# Antibody Recognition of an MmcQ-like Protein

The target is an MmcQ-like protein, or possibly one domain of it. Its site consists mainly of loops bearing aromatic and basic side chains, supported by neighboring strands. The binder is an antibody Fv. Every structure and effect described here is computed, and none is measured.

Target sequence: MDIEQVRDYCLQLPGVTEDAPYGPQMVVFRIEGKIFLHLPLEYADPRISIKLPPEEGQELRERYEAVSAAYHLNKRHWNDVLIENRFSEEQIKSWILESYRLVLNGLPKRLREKYSGA

Starting Fv: VH: EVKLVESGGGLVKPGGSLKLSCAASGFTFENYEMSWVRQTADKRLEWVASIFFKKLADYSGSVKGRFTISRDIARNILYLQMSSLRSEDTAMYYCARDDDDFNYFDHWGQGTLVTVSS VL: DVVVTQTPLSLPVSLGDQASISCRSSEVDKKYFGMNFAEWYLQKPGQSPKLLIYKVFMRAPGVPDRFSGSGSGTDFTLKISRVEAEDLGVYYCFDHGPPDKKFGGGTKLEIK

Backbone model:
Amino acid sequence: MDIEQVRDYCLQLPGVTEDAPYGPQMVVFRIEGKIFLHLPLEYADPRISIKLPPEEGQELRERYEAVSAAYHLNKRHWNDVLIENRFSEEQIKSWILESYRLVLNGLPKRLREKYSGA
Amino acid sequence: EVKLVESGGGLVKPGGSLKLSCAASGFTFENYEMSWVRQTADKRLEWVASIFFKKLADYSGSVKGRFTISRDIARNILYLQMSSLRSEDTAMYYCARDDDDFNYFDHWGQGTLVTVSS
Amino acid sequence: DVVVTQTPLSLPVSLGDQASISCRSSEVDKKYFGMNFAEWYLQKPGQSPKLLIYKVFMRAPGVPDRFSGSGSGTDFTLKISRVEAEDLGVYYCFDHGPPDKKFGGGTKLEIK
């Protein structure tokens, strides 16, 4: 998967917005204002930062060299994933969707109910 | 209410050792990454060490190999084991908590004074 | 070695003045795509440092909107639009740049 495919997939998810709060070299994707994915716009070795359950994140970091603890983010939940030529498109989309759902499930009930099919 | 209380400071000779403690309360301790930051008599602040999920740790170049950051999750205590102490290690030592999502110090303790002098 | 230069070191102001504090890092974070993140902390007399600004622009909870952060790359600025008496203290920037994270040397805000 490449940067453009990641962006396109994120924007297909219900209620997702895109912005660049840290300047032009990084885009974030939000649900109800909460970030679920950081997307650096680097071309050399593209990566994403995604939120996963702590035990799952730890297992992935132990299993795959392409998965590591996030650099500037809380390492209990945030994982950096190298996305180009390391994993199937289906696998990366699954992790993106999991991050989105994890953040969505942390929202107040009133906000969660707007997305009950997602 | 988040509360961080440092202890274990004191007077120590060059080459000596000292173990600092930071008692934490008001939050789920294991979910948060924590750091030690010191302030010298000239009021300069210096990052010392950080501890992350699953015992990952970073150290400033000035203390690497001499200091060890650790924590006891069950007791909600952050530690700094200091050895091979030098006069330039004389400072007020603060423990600080990171935000639960991004690495920045959202709460600080009151500090404990370490004096390294003959 | 990373050097974080904070200017001015002392900033005497009258109440109601605008104040501006500069923070410059000698290096970018090569590991994080050349992006540095800056924070600003205030230490009032006899107190521990307290967070004002994180992620360059974001005010911490309870911080008045007269405080604003700006900058990119290696250059960051804290502005206080109307200085009040409770703003007295020492301001520190913190750069999450290269491997050794560094504080600036501090700026003492002095109200006549």
């Amino acid at each position: 998967m490449d940067i453009e495919q990641v962006r396109d997939y994120c924007l297909q998810l219900p209620g997702v917005t895109e912005d660049a709060p840290y300047g032009p070299q990084m885009v974030v994707f939000r649900i109800e204002g909460k970030i679920f994915l950081h997307l650096p716009l680097e071309y050399a070795d593209p990566r994403i930062s995604i939120k996963l359950p702590p035990e799952e994140g730890q297992e992935l970091r132990e299993r795959y060299e392409a998965v590591s603890a996030a650099y500037h983010l809380n390492k209990r939940h945030w994982n950096d994933v190298l996305i180009e030529n390391r994993f199937s498109e289906e696998q990366i989309k699954s992790w993106i969707l999991e991050s989105y759902r994890l953040v969505l499930n942390g929202l107040p009930k009133r906000l969660r109910e707007k997305y009950s099919g997602a | 209410e988040v509360k961080l209380v440092e202890s274990g400071g004191g007077l120590v000779k060059p080459g000596g050792s000292l173990k600092l403690s930071c008692a934490a309360s008001g939050f789920t301790f294991e979910n948060y990454e924590m750091s030690w930051v010191r302030q010298t008599a000239d009021k300069r602040l210096e990052w010392v060490a950080s501890i992350f999920f699953k015992k990952l740790a970073d150290y400033s170049g000035s203390v690497k190999g001499r200091f060890t950051i650790s924590r006891d999750i069950a007791r909600n205590i952050l530690y700094l084991q200091m050895s091979s102490l030098r006069s330039e290690d004389t400072a007020m030592y603060y423990c600080a908590r990171d935000d639960d999502d991004f690495n920045y110090f959202d709460h600080w303790g009151q500090g404990t004074l370490v004096t390294v002098s003959s | 070695d990373v050097v974080v230069t904070q200017t001015p070191l002392s900033l005497p102001v009258s109440l109601g003045d605008q104040a501006s504090i500069s923070c410059r890092s000698s290096e970018v974070d090569k590991k994080y795509f050349g992006m540095n993140f800056a924070e600003w902390y205030l230490q009032k007399p006899g107190q521990s440092p307290k967070l004002l600004i994180y992620k360059v622009f974001m005010r911490a909870p309870g911080v008045p909107d007269r405080f604003s952060g700006s900058g990119s790359g290696t250059d960051f600025t804290l502005k206080i639009s109307r200085v009040e008496a409770e703003d007295l203290g020492v301001y520190y920037c913190f750069d999450h740049g290269p491997p050794d994270k560094k504080f600036g040397g501090g700026t003492k805000l002095e109200i006549k």

H: and L: mark the binder's heavy and light chains, each numbered sequentially; unprefixed residues belong to the target. Each candidate is built from, and compared with, the best design so far, called the incumbent.

## 1. H:F52→W

In CDR-H2, H:F52 packs against K75. Predicted engagement of the target wanes sharply with tryptophan, and the starting design remains the incumbent. No reliable binding geometry emerges; the larger ring may be hard to accommodate here.

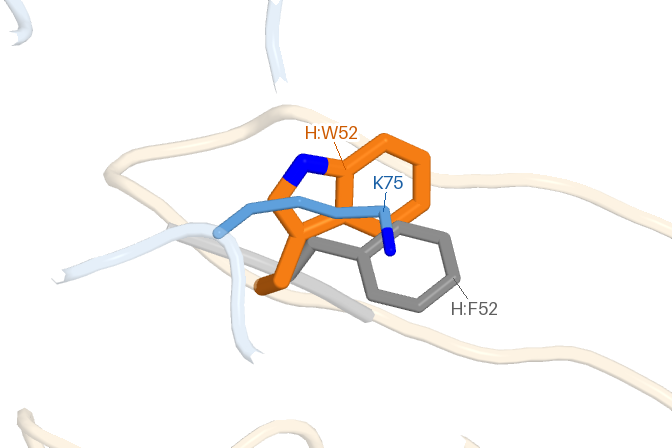
H:F52→W beside K75, overlaid on the earlier pose, with the old side chain gray, the new one orange and target residues blue. The close-ups each come from a single predicted structure, whose polar contacts are dashed; some don't hold up in repeat predictions, and the text doesn't count them.

## 2. L:F37→N

L:F37, in CDR-L1, rests against Y22 and H72. The predicted effect of asparagine on binding is negative, and the candidate is dropped. Its placement is uncertain, but a small amide probably covers these rings less well than phenylalanine does.

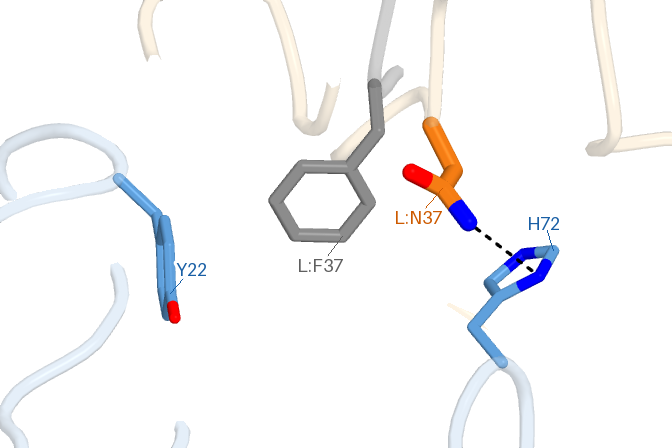
L:F37→N with Y22 and H72.

## 3. H:K54→Q

H:K54 of CDR-H2 lies against Q58. The computed verdict on glutamine is unfavorable, so lysine stays. The new side chain only grazes Q58, suggesting that lysine's reach is useful.

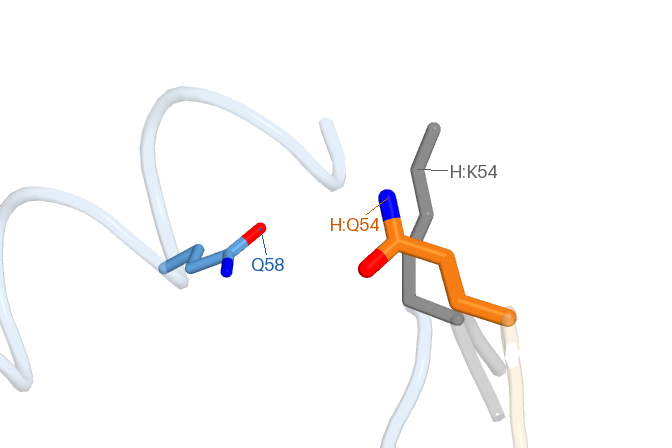
H:K54→Q near Q58, with the earlier binder overlaid on the new pose.

## 4. H:F53→M

H:F53, also in CDR-H2, packs against P54 and R76. In the model, methionine seems to hurt binding badly, and the incumbent stands. The candidate has no dependable pose, leaving the cause unresolved.

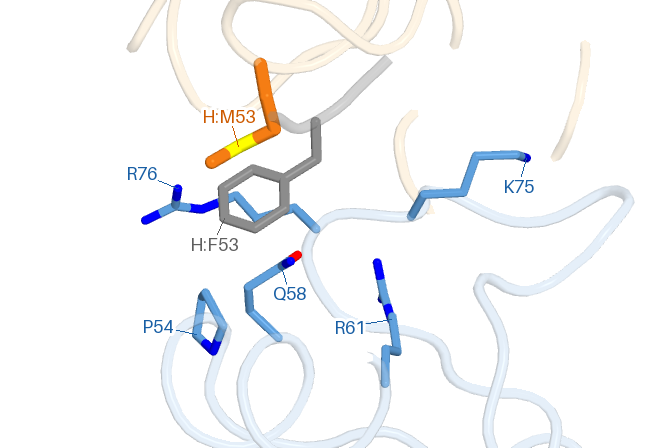
H:F53→M overlaid on the earlier pose, with P54, Q58, R61, K75 and R76.

## 5. H:D101→V

In CDR-H3, H:D101 forms a salt bridge with K51, hydrogen-bonds to and packs against W78, and pairs backbones with N74. Predicted engagement falls steeply with valine, so aspartate stays. No trustworthy complex results. Valine can neither balance the lysine's charge nor accept a side-chain hydrogen bond, which likely explains the loss.

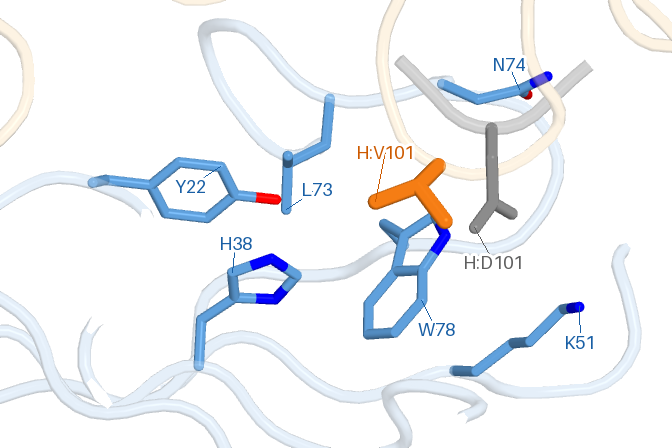
H:D101→V among Y22, H38, K51, L73, N74 and W78.

## 6. H:N103→S

H:N103 of CDR-H3 packs against H72, pairs backbones with it and hydrogen-bonds to K75. The computed effect of serine is strongly negative, and the mutation is discarded. The pose is uncertain; serine may be too short to replace the amide's packing and polar reach.

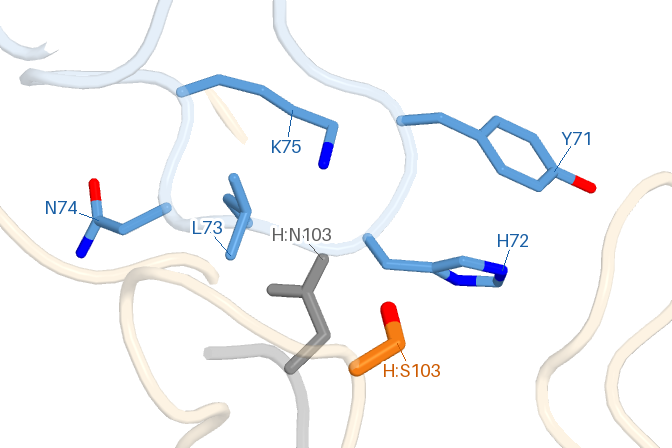
H:N103→S overlaid on the earlier pose, beside the stretch from Y71 to K75.

## 7. L:D29→N

L:D29, in CDR-L1, touches Y71 and hydrogen-bonds to H72. The prediction for asparagine is highly unfavorable, and the incumbent holds. No convincing pose is found. Since the amide preserves aspartate's size, the lost charge or altered hydrogen bonding is the likely cause.

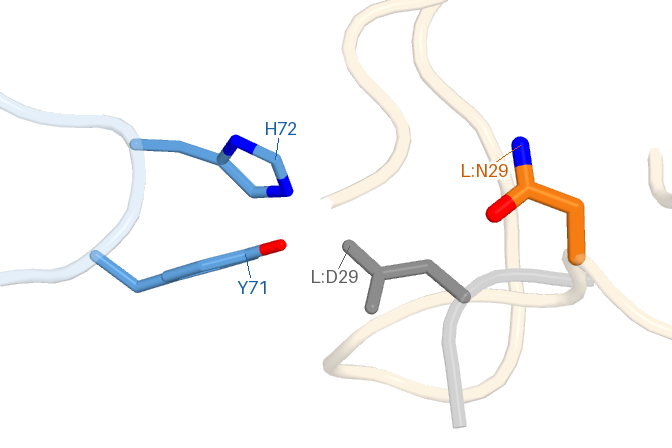
L:D29→N overlaid on the earlier pose, with Y71 and H72.

## 8. L:F33→N and L:H96→N

L:F33 of CDR-L1 packs against P40, E42 and R47, while L:H96 of CDR-L3 only brushes H72. Together the mutations seem to help modelled binding, and this candidate becomes the incumbent.

L:N33 hydrogen-bonds to the E42 backbone and packs against Y43. L:N96 lies against H72 and bonds to it through its own backbone. Elsewhere, L:M58 gains P21 and L:P98 gains Y71, while H:D101 stops packing against W78. Smaller polar residues may let the light chain settle closer, but neither mutation can be credited alone.

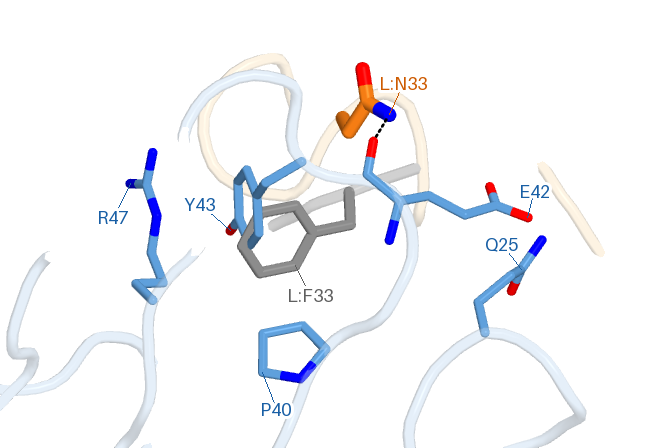
L:F33→N with Q25, P40, E42, Y43 and R47.

## 9. H:F102→E

In the new incumbent, H:F102 of CDR-H3 packs against L73. Predicted engagement intensifies with glutamate, which is carried forward. H:E102 hydrogen-bonds to Y22 and pairs backbones with N74, and H:D101 regains its packing against W78. Polar bonding appears to suit this position better than a hydrophobic ring.

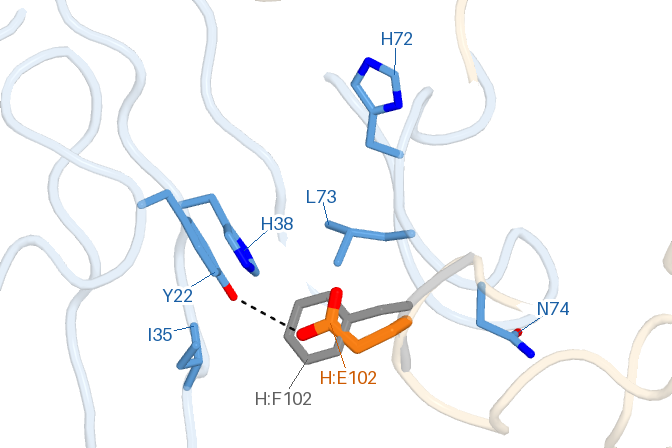
H:F102→E among Y22, I35, H38, H72, L73 and N74.

## 10. L:K55→Q

L:K55, in CDR-L2, packs against Y22 and H72 and hydrogen-bonds to the H72 backbone. The predicted effect of glutamine is negative, so lysine stays. L:Q55 keeps Y22 but loses H72, although H:E102 now touches L73. The shorter side chain probably cannot bridge the two loops.

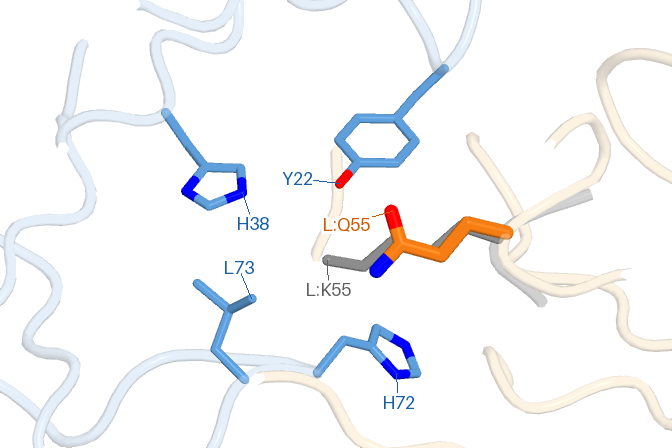
L:K55→Q with Y22, H38, H72 and L73.

## 11. H:L56→V and H:E102→R

H:L56 of CDR-H2 has no consistent target contact, whereas H:E102 bonds to Y22 and the N74 backbone. The computed verdict on the pair is very unfavorable, and both are discarded. The candidate cannot be placed reliably. Charge reversal beside a basic surface is a plausible cause, though the valine may contribute.

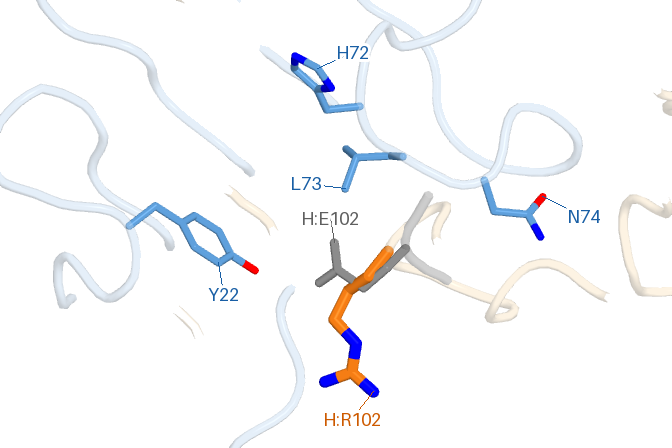
H:E102→R with Y22, H72, L73 and N74.

## 12. H:F52→D

H:F52 still packs against K75. Aspartate seems to hurt modelled binding, and the incumbent stands. H:D52 makes no lasting contact, and H:E33 loses its hold on N74 and K75, although L:K31 picks up Y71. Given the tryptophan result, a ring of phenylalanine's size appears to fit best.

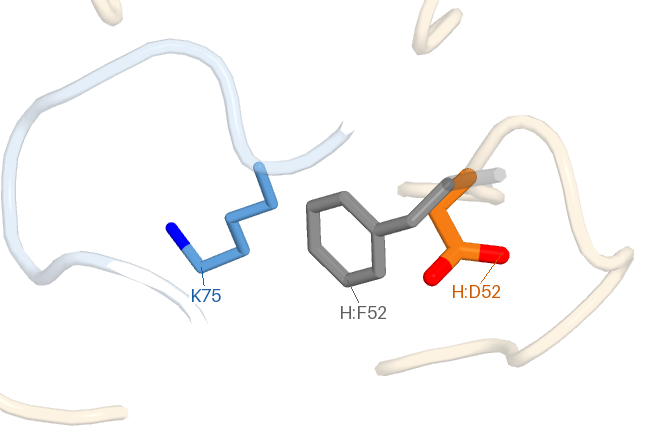
H:F52→D beside K75.

## 13. H:F53→Y

H:F53 continues to pack against P54 and R76. Predicted engagement persists about unchanged with tyrosine, so the incumbent is kept. H:Y53 retains those contacts and adds Q58, while L:M58 loses P21. The hydroxyl appears tolerated but brings no net benefit.

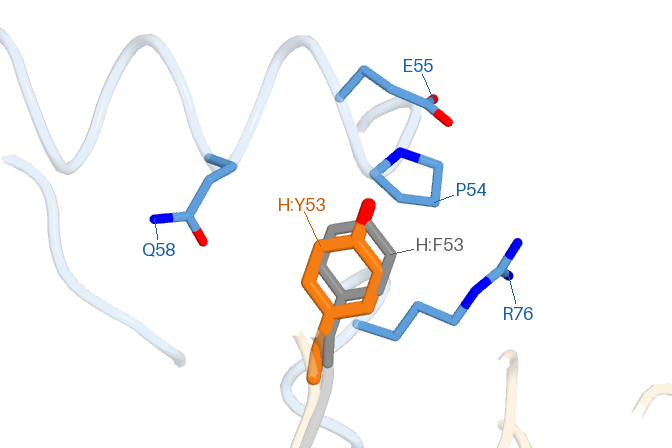
H:F53→Y with P54, E55, Q58 and R76.

## 14. H:F53→D

Here aspartate replaces the same ring, which rests on P54 and R76. The predicted effect on binding is positive, and this candidate becomes the incumbent.

H:D53 itself has no persistent target contact. Instead, H:E33 forms a salt bridge with K75, H:K55 forms one with E62, and H:F52 reaches R76. H:E33 gives up N74 and the K75 backbone, and H:D101 loses its W78 packing. The gain seems indirect: a short acidic residue may allow a repositioning that the bulkier phenylalanine, tyrosine and methionine do not.

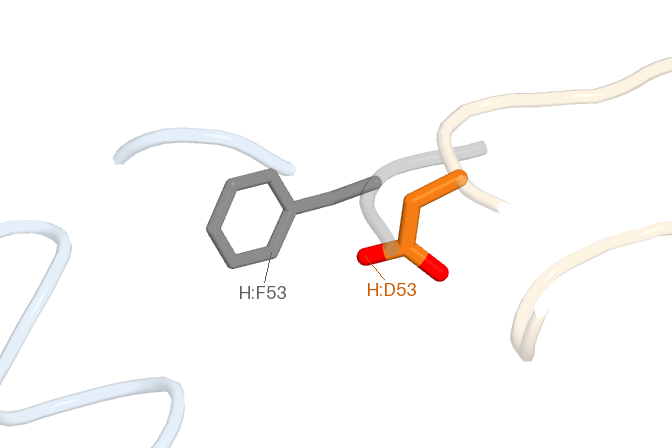
H:F53→D, with the earlier binder overlaid on the new pose and no target residue near enough to show.

## 15. H:F52→W and L:M58→V

H:F52 now packs against K75 and R76, and L:M58 of CDR-L2 against P21 and Y22. The prediction for this combination is unfavorable, and neither mutation is kept.

H:W52 trades R76 for R61, and L:V58 keeps only Y22. The H:K55–E62 salt bridge disappears, as does the packing of H:E33 on K75 and H:L56 on A69. Renewed contacts with W78, Y22 and H72 apparently fail to compensate. Tryptophan may displace CDR-H2, but the mutations' shares cannot be separated.

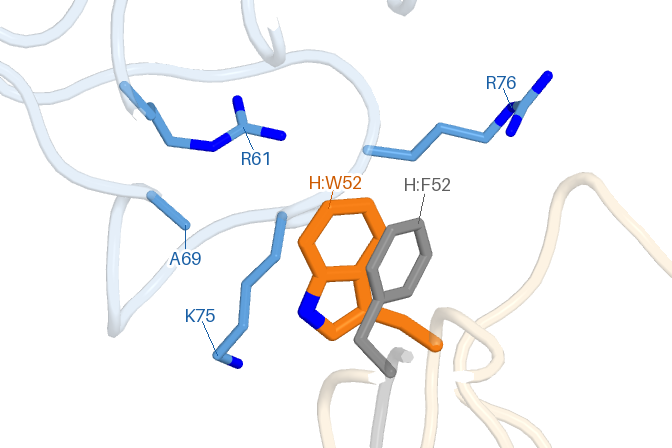
H:F52→W with R61, A69, K75 and R76.

## 16. L:F37→N and L:G97→S

L:F37 packs against Y22, M26 and H72, while L:G97 of CDR-L3 bonds to H72 through its backbone. The pair seems to hurt modelled binding severely, and the incumbent holds.

L:N37 touches and hydrogen-bonds to H72 but abandons Y22 and M26. L:S97 loses the backbone bond and merely skims Y71 and H72. Lost aromatic packing fits the earlier result for L:F37→N alone; serine may add to the cost by constraining the loop.

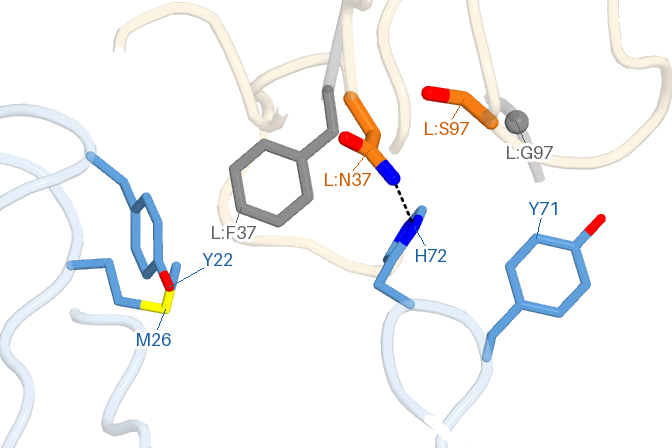
L:F37→N and L:G97→S with Y22, M26, Y71 and H72.

## What the target asks of a binder

The best design is candidate 14, carrying L:F33→N, L:H96→N, H:F102→E and H:F53→D. It is predicted to bind far better than the starting Fv, and its interface is modelled with confidence.

Final Fv: VH: EVKLVESGGGLVKPGGSLKLSCAASGFTFENYEMSWVRQTADKRLEWVASIFDKKLADYSGSVKGRFTISRDIARNILYLQMSSLRSEDTAMYYCARDDDDENYFDHWGQGTLVTVSS VL: DVVVTQTPLSLPVSLGDQASISCRSSEVDKKYNGMNFAEWYLQKPGQSPKLLIYKVFMRAPGVPDRFSGSGSGTDFTLKISRVEAEDLGVYYCFDNGPPDKKFGGGTKLEIK

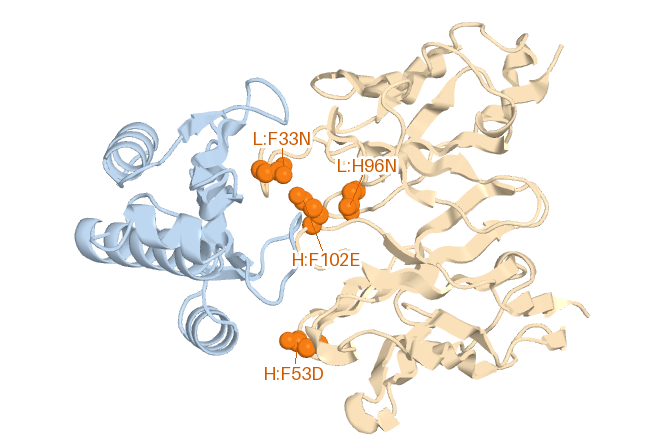
The final complex, with the target pale blue, the binder pale orange and mutated side chains as orange spheres.

The predictions favor an acidic CDR-H3 laid along the loop from Y71 to R76. H:D99 through H:E102 use their backbones to bond with N74, and H:D101 also engages K51 and W78. Glutamate is preferred at H:102, although its bond to Y22 does not persist in the final model, and asparagine at H:103 packs against H72 and L73. Salt bridges from H:E33 to K75 and H:K55 to E62 flank this core. CDR-H2 fares best with phenylalanine at H:52, aspartate at H:53 and lysine at H:54.

On the light chain, the models favor an aromatic ring at L:37 and a long lysine at L:55, both spanning Y22 and H72. Asparagines at L:33 and L:96 are supported as a pair, and L:D29 is worth retaining.

The predictions argue against neutralizing H:D101 or L:D29, shortening H:N103, L:F37 or either tested lysine, and placing tryptophan or aspartate at H:52 or methionine at H:53. Arginine at H:102 and serine at L:97 are also suspect, though each appears only alongside another mutation.